The target is a VOC family protein from Streptosporangiaceae.

Target sequence: MTLGITHLVHANVVCADFDRSFDFYTRVLGARLIGRVFEFDAAADFQAILDVTGSVRCKAALLTWSDDDAATYLDLLCFADERGEPVPRTAKQPGLARLGLRVRDMTATLARIREHDVPVVAGPVTLTPMPGRHRHVLTIRDPDGTMLNLMEFPELGSGRG

Starting minibinder: DDDDLFDEFGVNEDDFPPKDREIAREILRGLRDRFSPERLKNRLSDYDEDDLFQAFARKFGFNNTIREIRVLDKVLDELER

A model of the two together, with the target as the first chain:
Amino acid sequence: MTLGITHLVHANVVCADFDRSFDFYTRVLGARLIGRVFEFDAAADFQAILDVTGSVRCKAALLTWSDDDAATYLDLLCFADERGEPVPRTAKQPGLARLGLRVRDMTATLARIREHDVPVVAGPVTLTPMPGRHRHVLTIRDPDGTMLNLMEFPELGSGRG
Amino acid sequence: DDDDLFDEFGVNEDDFPPKDREIAREILRGLRDRFSPERLKNRLSDYDEDDLFQAFARKFGFNNTIREIRVLDKVLDELER
């Protein structure tokens, strides 16, 4: 018997400018808001869980690309009293490096990335991790520098018909 | 006590699929611990949702599933009507 971990509930991304990042994830990347945007002052329990102190005004959006209620979702969080500049991470820097997002069609993805003037960090590159298995991968960053791998799995098809 | 939670808040239990009703009941229970139903309805019309989110976080924590988040959103909608 282990700790009883069953799944990843969400990944949390902290942003410096909520409206900018919300627009990026929803309008550009096509994420959908689960419920509503919440603005709140973090209670002591929330502060203790995050190991932070002081008054903590938060704004949060829970975002999904899935119709599955059990899917991992993105928790976009902004601390209103922390307006510092983002510090982009590099691929070799220890810690959480990047998020992988599956896309249906890399050609369409590139067109949308160019339409919205999203800088491409790298790719697209086709990787072949094993015979008959291909990955078309593009690397971008969100507005605060969070690295995102946009990945097409051509052998699995669209999934959505 | 908790059998009357939906009535206390003026929320129609039939507006929720049976699978979601226990989640909705737990949310209403958390809100009742913070506010009277009448006080809560009066506040929902004119303020940020800080107190509602705090009540939700206290009862459910911040690691809710998509289903629980959607049920919360629906409960808030019903309270705002």
């Amino acid at each position: 018997m282990t700790l009883g971990i069953t799944h990843l509930v969400h990944a949390n991304v902290v942003c410096a400018d909520f409206d900018r990042s919300f627009d990026f994830y929803t309008r550009v990347l096509g994420a959908r808001l689960i419920g509503r945007v919440f603005e709140f002052d973090a209670a002591a329990d929330f502060q203790a869980i995050l190991d932070v102190t002081g008054s903590v005004r938060c704004k949060a959006a829970l975002l999904t690309w899935s119709d599955d209620d059990a899917a991992t979702y993105l928790d976009l969080l902004c601390f209103a009293d922390e307006r510092g500049e983002p510090v982009p991470r590099t691929a070799k820097q220890p810690g959480l490096a990047r998020l992988g997002l599956r896309v249906r069609d890399m050609t369409a993805t590139l067109a949308r990335i160019r339409e919205h003037d999203v800088p491409v960090v790298a790719g697209p590159v086709t990787l072949t991790p094993m015979p008959g298995r291909h990955r078309h991968v593009l690397t971008i960053r969100d507005p605060d520098g969070t690295m995102l791998n946009l990945m097409e799995f051509p052998e699995l098809g669209s999934g959505r018909g | 006590d908790d059998d009357d939670l939906f009535d206390e808040f003026g929320v129609n239990e039939d507006d929720f699929p049976p699978k979601d009703r226990e989640i909705a009941r737990e949310i209403l229970r958390g809100l009742r611990d913070r506010f009277s139903p009448e006080r809560l309805k009066n506040r929902l019309s004119d303020y940020d949702e800080d107190d509602l989110f705090q009540a939700f976080a206290r009862k459910f924590g911040f690691n809710n599933t998509i289903r629980e988040i959607r049920v919360l959103d629906k409960v808030l909608d019903e309270l705002e009507r």

All structures and binding changes here are computational predictions, not measurements.

The first candidate edits the binder from N to Y at position 63, T to R at 65, I to R at 66 and D to Q at 77. N63 and T65 only graze the target, I66 rests against target I34, D69, A71 and Y73, and D77 pairs with target R36. Predicted binding is about level, so the start remains the running best. In a shifted pose, R66 forms a salt bridge with target D69, perhaps offsetting the one lost at 77.

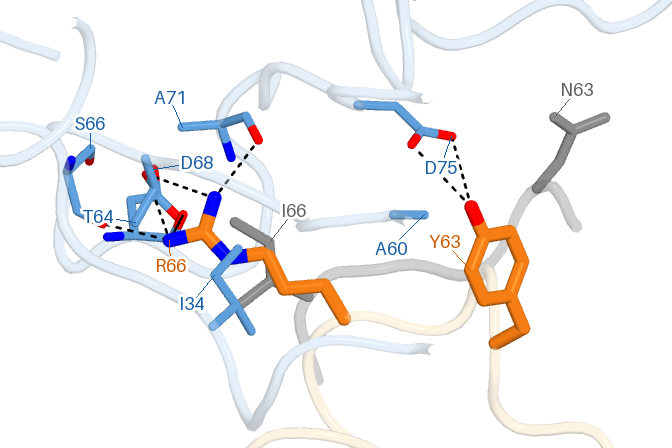
I to R at 66 and N to Y at 63 near target I34, T64 and A71, with old side chains gray, new ones orange and target residues blue. Throughout, dashed lines are the polar contacts of just the one model drawn; the text counts only contacts that most of the models share.

Next come E to L at position 49, D to K at 50, F to T at 62 and N to L at 64. The old residues meet target R36, F40/D41, F46 and Y73, respectively. The set is expected to hurt. The binder cannot be placed reliably, leaving the cause open.

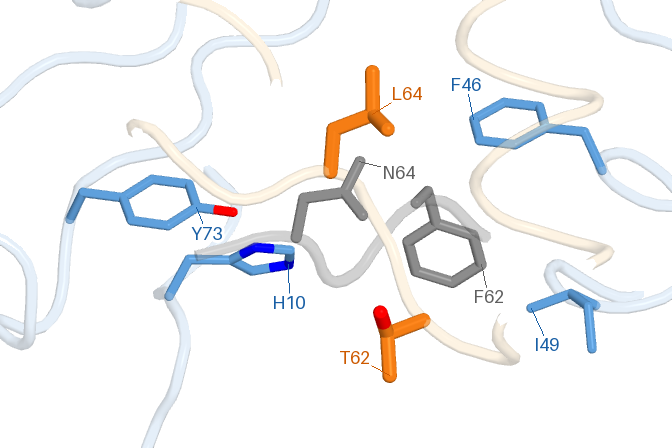
F to T at 62 and N to L at 64, overlaid on the earlier pose near target F46 and Y73.

I to V at position 66 and R to Y at 67 alter neighbors that both touch target D69. This candidate underperforms in silico. Its pose is uncertain, though valine may fill less of the space beside target I34.

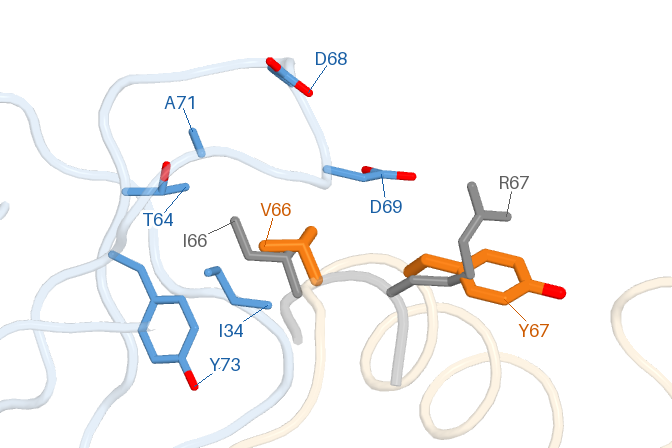
I to V at 66 and R to Y at 67 near target I34 and D69.

R to N at position 70 replaces a salt-bridge partner of target D69. The edit is predicted to weaken binding. No dependable pose emerges, but losing the charge pair is a plausible cause.

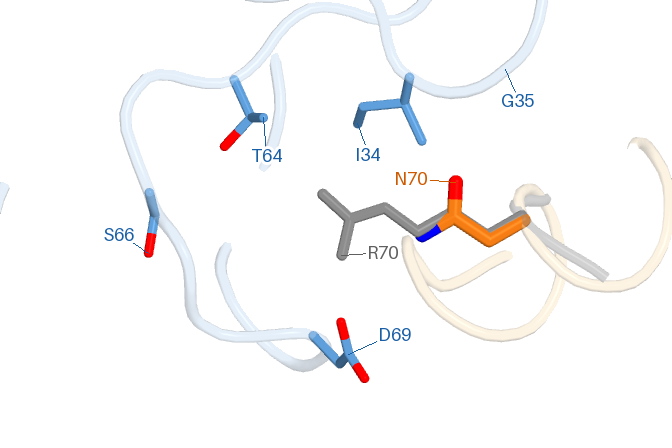
R to N at 70 near target D69.

D to S at position 2 and R to Y at 58 change residues with no lasting target contact. The predicted effect is strongly positive, and this becomes the running best. The pose shifts, with Y58 nestling among target F38, F40, F46, A60 and L77 and hydrogen-bonding to target D75. Since S2 makes no stable contact, the likely source is tyrosine, whose ring suits a greasy pocket and whose hydroxyl suits the acid there.

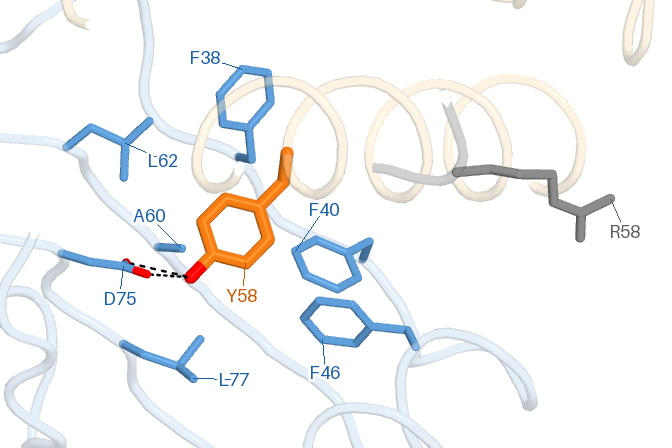
R to Y at 58 among target F38, F40, F46 and D75, with the old binder overlaid on the new pose.

D to S at position 51 replaces an aspartate that now touches target F40 and D41 and pairs with target R57. It is expected to help and is carried forward. Serine keeps a hydrogen bond to the backbone of target D41, and relief from acid-acid repulsion probably outweighs the lost salt bridge.

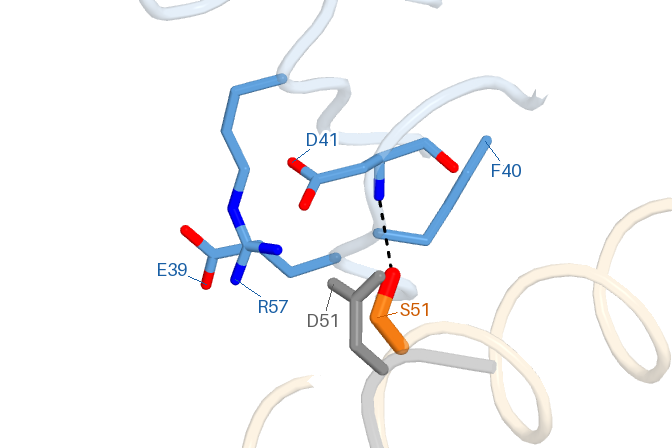
D to S at 51 near target D41 and R57.

S to D at position 51 comes with Q to N at 54, K to S at 59 and F to V at 62. S51 and Q54 bond to the target backbone at D41 and E39, K59 has no regular partner, and F62 touches target H10. The predicted effect is negative. Repulsion from target D41 returns and N54 loses the backbone bond; either could contribute.

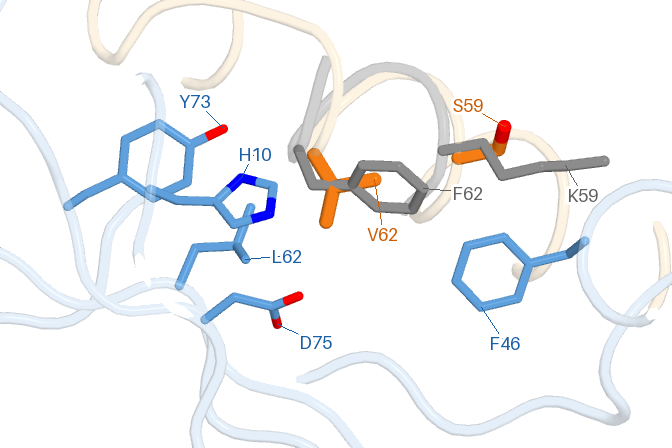
F to V at 62 and K to S at 59 near target H10, F46 and L62.

I to T at position 66 and E to A at 80 affect the contact with the target's I34/Y73 patch and a salt bridge to target R36. The pair is expected to hurt badly. Without a trustworthy pose, lost nonpolar contact and charge pairing are only suspected causes.

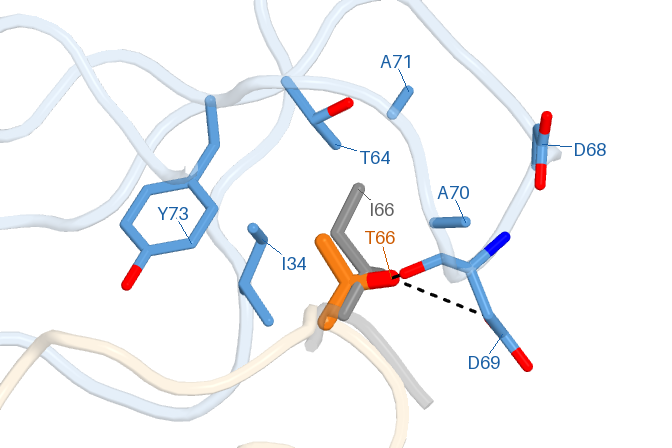
I to T at 66 near target I34 and Y73.

Another candidate combines A to P at position 57, I to L at 66, L to R at 76 and E to L at 80. A57 touches target F38, I66 the same target patch, and L76 and E80 target R36. It underperforms by a wide margin in silico. Its placement is unresolved, but proline may disrupt the helix and arginine may repel target R36.

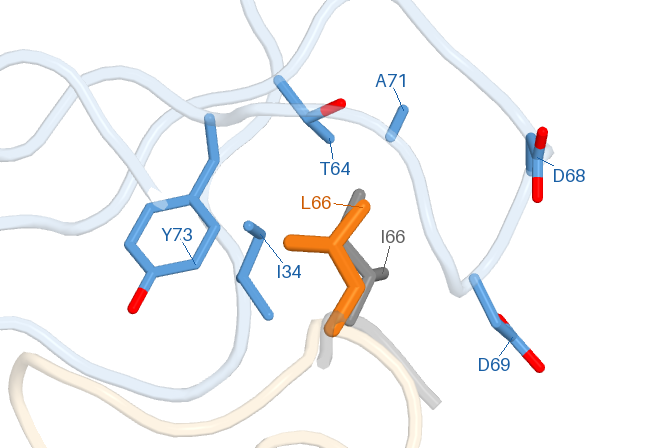
I to L at 66 near target I34 and Y73.

Y to P at position 47 and F to T at 62 replace rings touching target D41/R57 and H10, respectively. Predicted binding hardly moves, and neither edit is kept. T62 preserves backbone hydrogen bonds to target H10 and Y73 while P47 loses contact, suggesting that neither ring is essential.

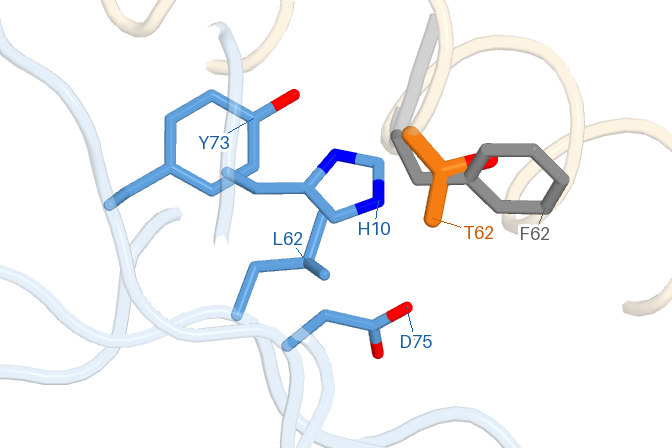
F to T at 62 near target H10 and Y73.

N to E at position 64 accompanies D to E at 73. The backbone of N64 bonds to target Y73, while D73 lies against target G35 and pairs with target R36. Binding is predicted to weaken sharply. No pose is reliable; the longer acid at 73 may fit poorly, or the added charge at 64 may be unwelcome.

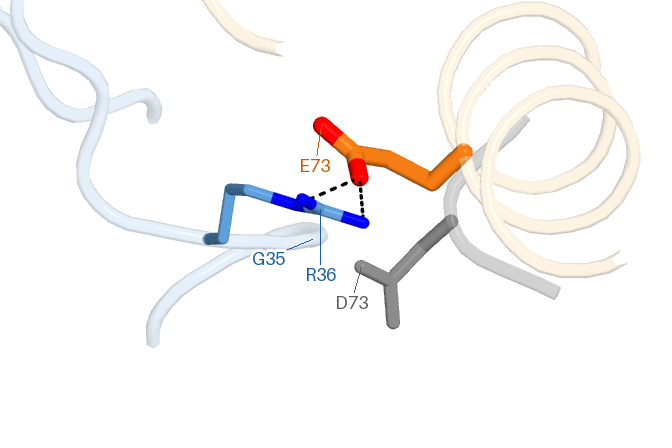
D to E at 73 beside target G35 and R36.

Next are A to G at position 55, G to A at 61, N to L at 64 and R to K at 81. A55 touches target F40, the backbones of G61 and N64 bond to target Y73, and R81 has no stable partner. This candidate outperforms in silico and becomes the running best. A61 reaches target F38 and binder F62 now meets target L62, so extra nonpolar contact may explain the gain, though no edit is isolated.

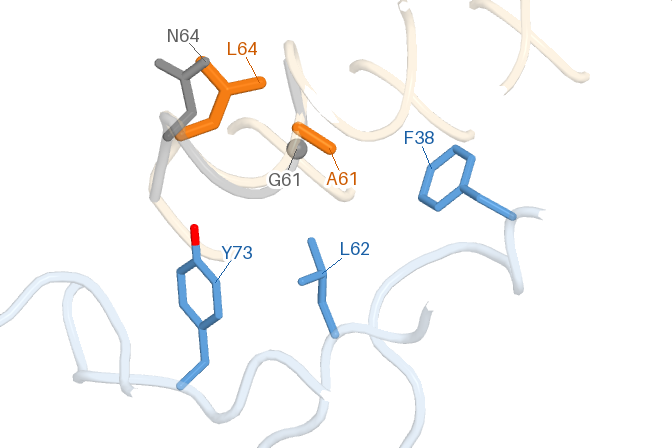
G to A at 61 and N to L at 64 near target F38, L62 and Y73.

R to A at position 25 and K to A at 59 trim a residue without lasting contact and one now paired with target D45. The predicted effect is neutral, and the running best stands. The salt bridge disappears, so it probably contributes little.

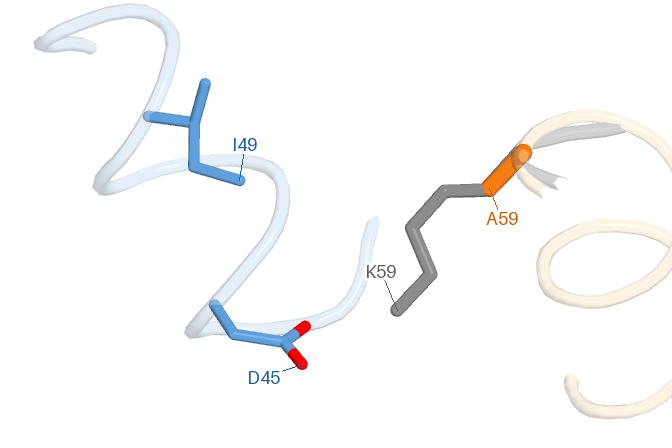
K to A at 59 near target D45.

A to V at position 57, Y to E at 58, A to V at 61 and I to H at 66 change the residues around target F38 and the contact with target I34. The predicted effect is strongly negative. The pose is uncertain, but glutamate would likely suit neither the target's phenylalanines nor its D75.

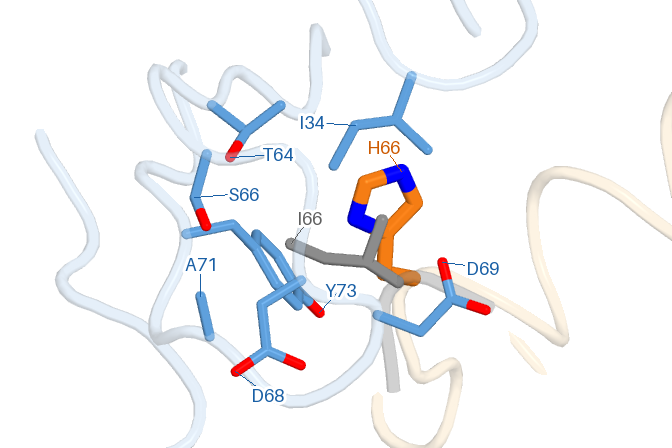
I to H at 66 near target I34, D69 and Y73.

I to V at position 69 joins R to K at 70, L to Y at 76 and E to R at 80. I69 touches target I34, L62 and Y73, R70 pairs with target D69, and L76 and E80 meet target R36. The set is expected to hurt considerably. K70 keeps its salt bridge, but V69 loses target Y73 and R80 brings positive charge beside target R36, both plausible costs.

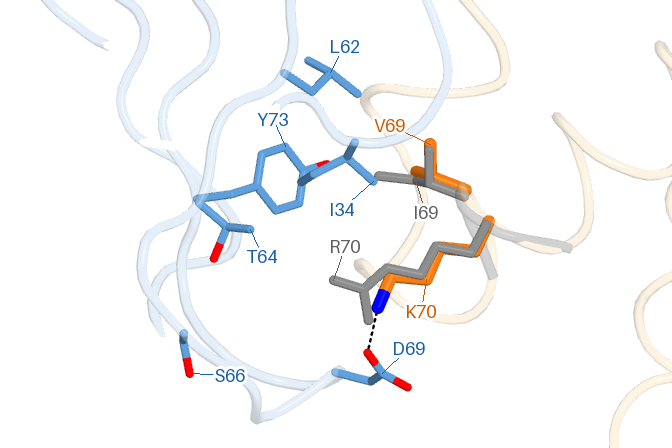
I to V at 69 and R to K at 70 near target I34, D69 and Y73.

Q to K at position 54, F to L at 62, L to F at 64 and I to L at 66 alter contacts with target E39, H10, Y73 and I34, respectively. Together they are predicted to weaken binding. The hydrogen bonds from 54 and 64 vanish, as does the salt bridge from binder R70 to target D69, which may explain the decline.

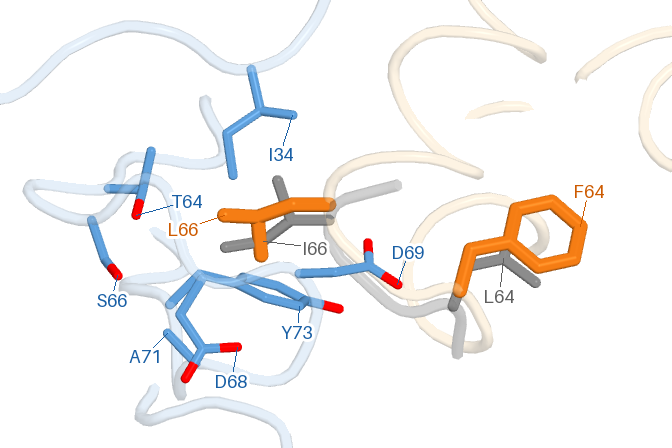
I to L at 66 and L to F at 64 near target I34, D69 and Y73.

N to D at position 42 comes with Y to P at 47, Q to N at 54 and F to T at 62. N42 has no regular partner, while the others touch target R57, E39 and H10, respectively. The candidate roughly ties in silico and is not adopted. N54 and T62 retain the hydrogen bonds at their positions, which may matter more than side-chain size.

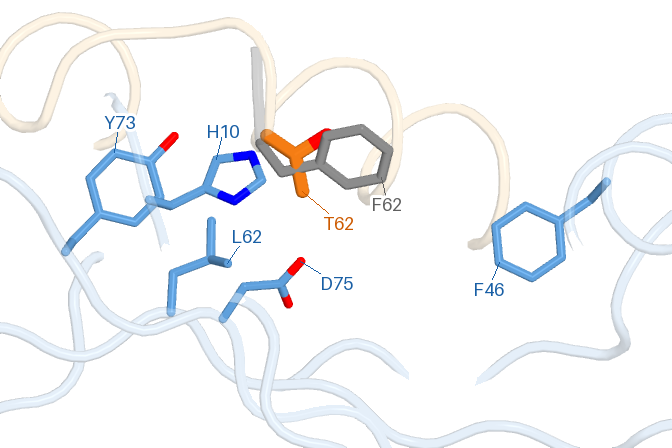
F to T at 62 near target H10, L62 and Y73.

Y to F at position 58, L to K at 64, R to H at 67 and L to A at 76 change contacts with the target's aromatic pocket, Y73, D69 and R36, respectively. Binding is predicted to weaken greatly. No credible pose results; phenylalanine cannot hydrogen-bond to target D75 as tyrosine does, but the other edits may share the blame.

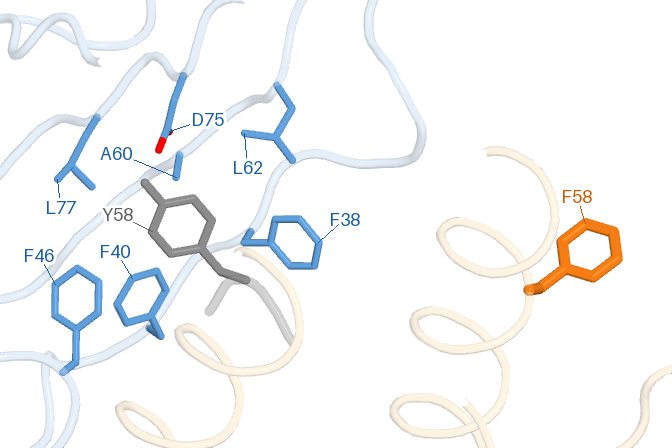
Y to F at 58, overlaid on the earlier pose near target F38, F40 and D75.

The best design overall carries S2, S51, G55, Y58, A61, L64 and K81, and far outperforms the start in silico: DSDDLFDEFGVNEDDFPPKDREIAREILRGLRDRFSPERLKNRLSDYDEDSLFQGFAYKFAFNLTIREIRVLDKVLDELEK

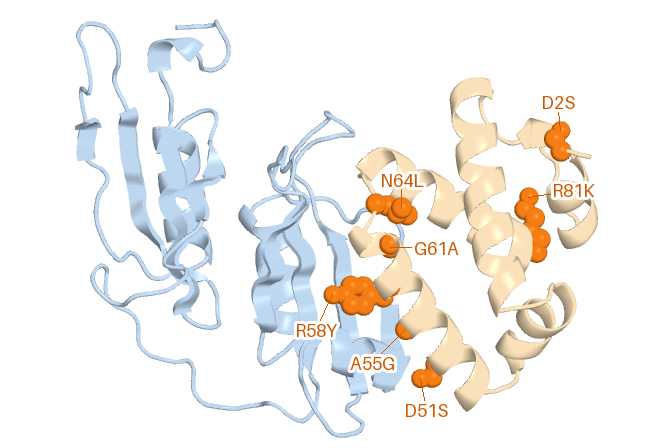
The final complex, with the target pale blue, the binder pale orange and side chains that differ from the start as orange spheres.

The predictions favor, above all, tyrosine at binder position 58, filling the target's F38/F40/F46 pocket and bonding to its D75. They prefer neutral serine to aspartate at 51, beside target D41. The best design also lays small alanines at 57 and 61 against target F38, and isoleucines at 66 and 69 against target I34 and Y73. Charges should complement the target, with arginine at 70 for its D69 and acids at 73, 77 and 80 around its R36.

Binder positions 47, 59 and 62 appear more forgiving. At 66, arginine is tolerated in one combination, whereas valine, threonine, leucine and histidine appear only in underperforming candidates, always alongside other edits. The predictions argue directly against asparagine at 70 and aspartate at 51 and, less certainly, against replacing Y58, putting proline at 57, lengthening D73 or placing positive charge near target R36.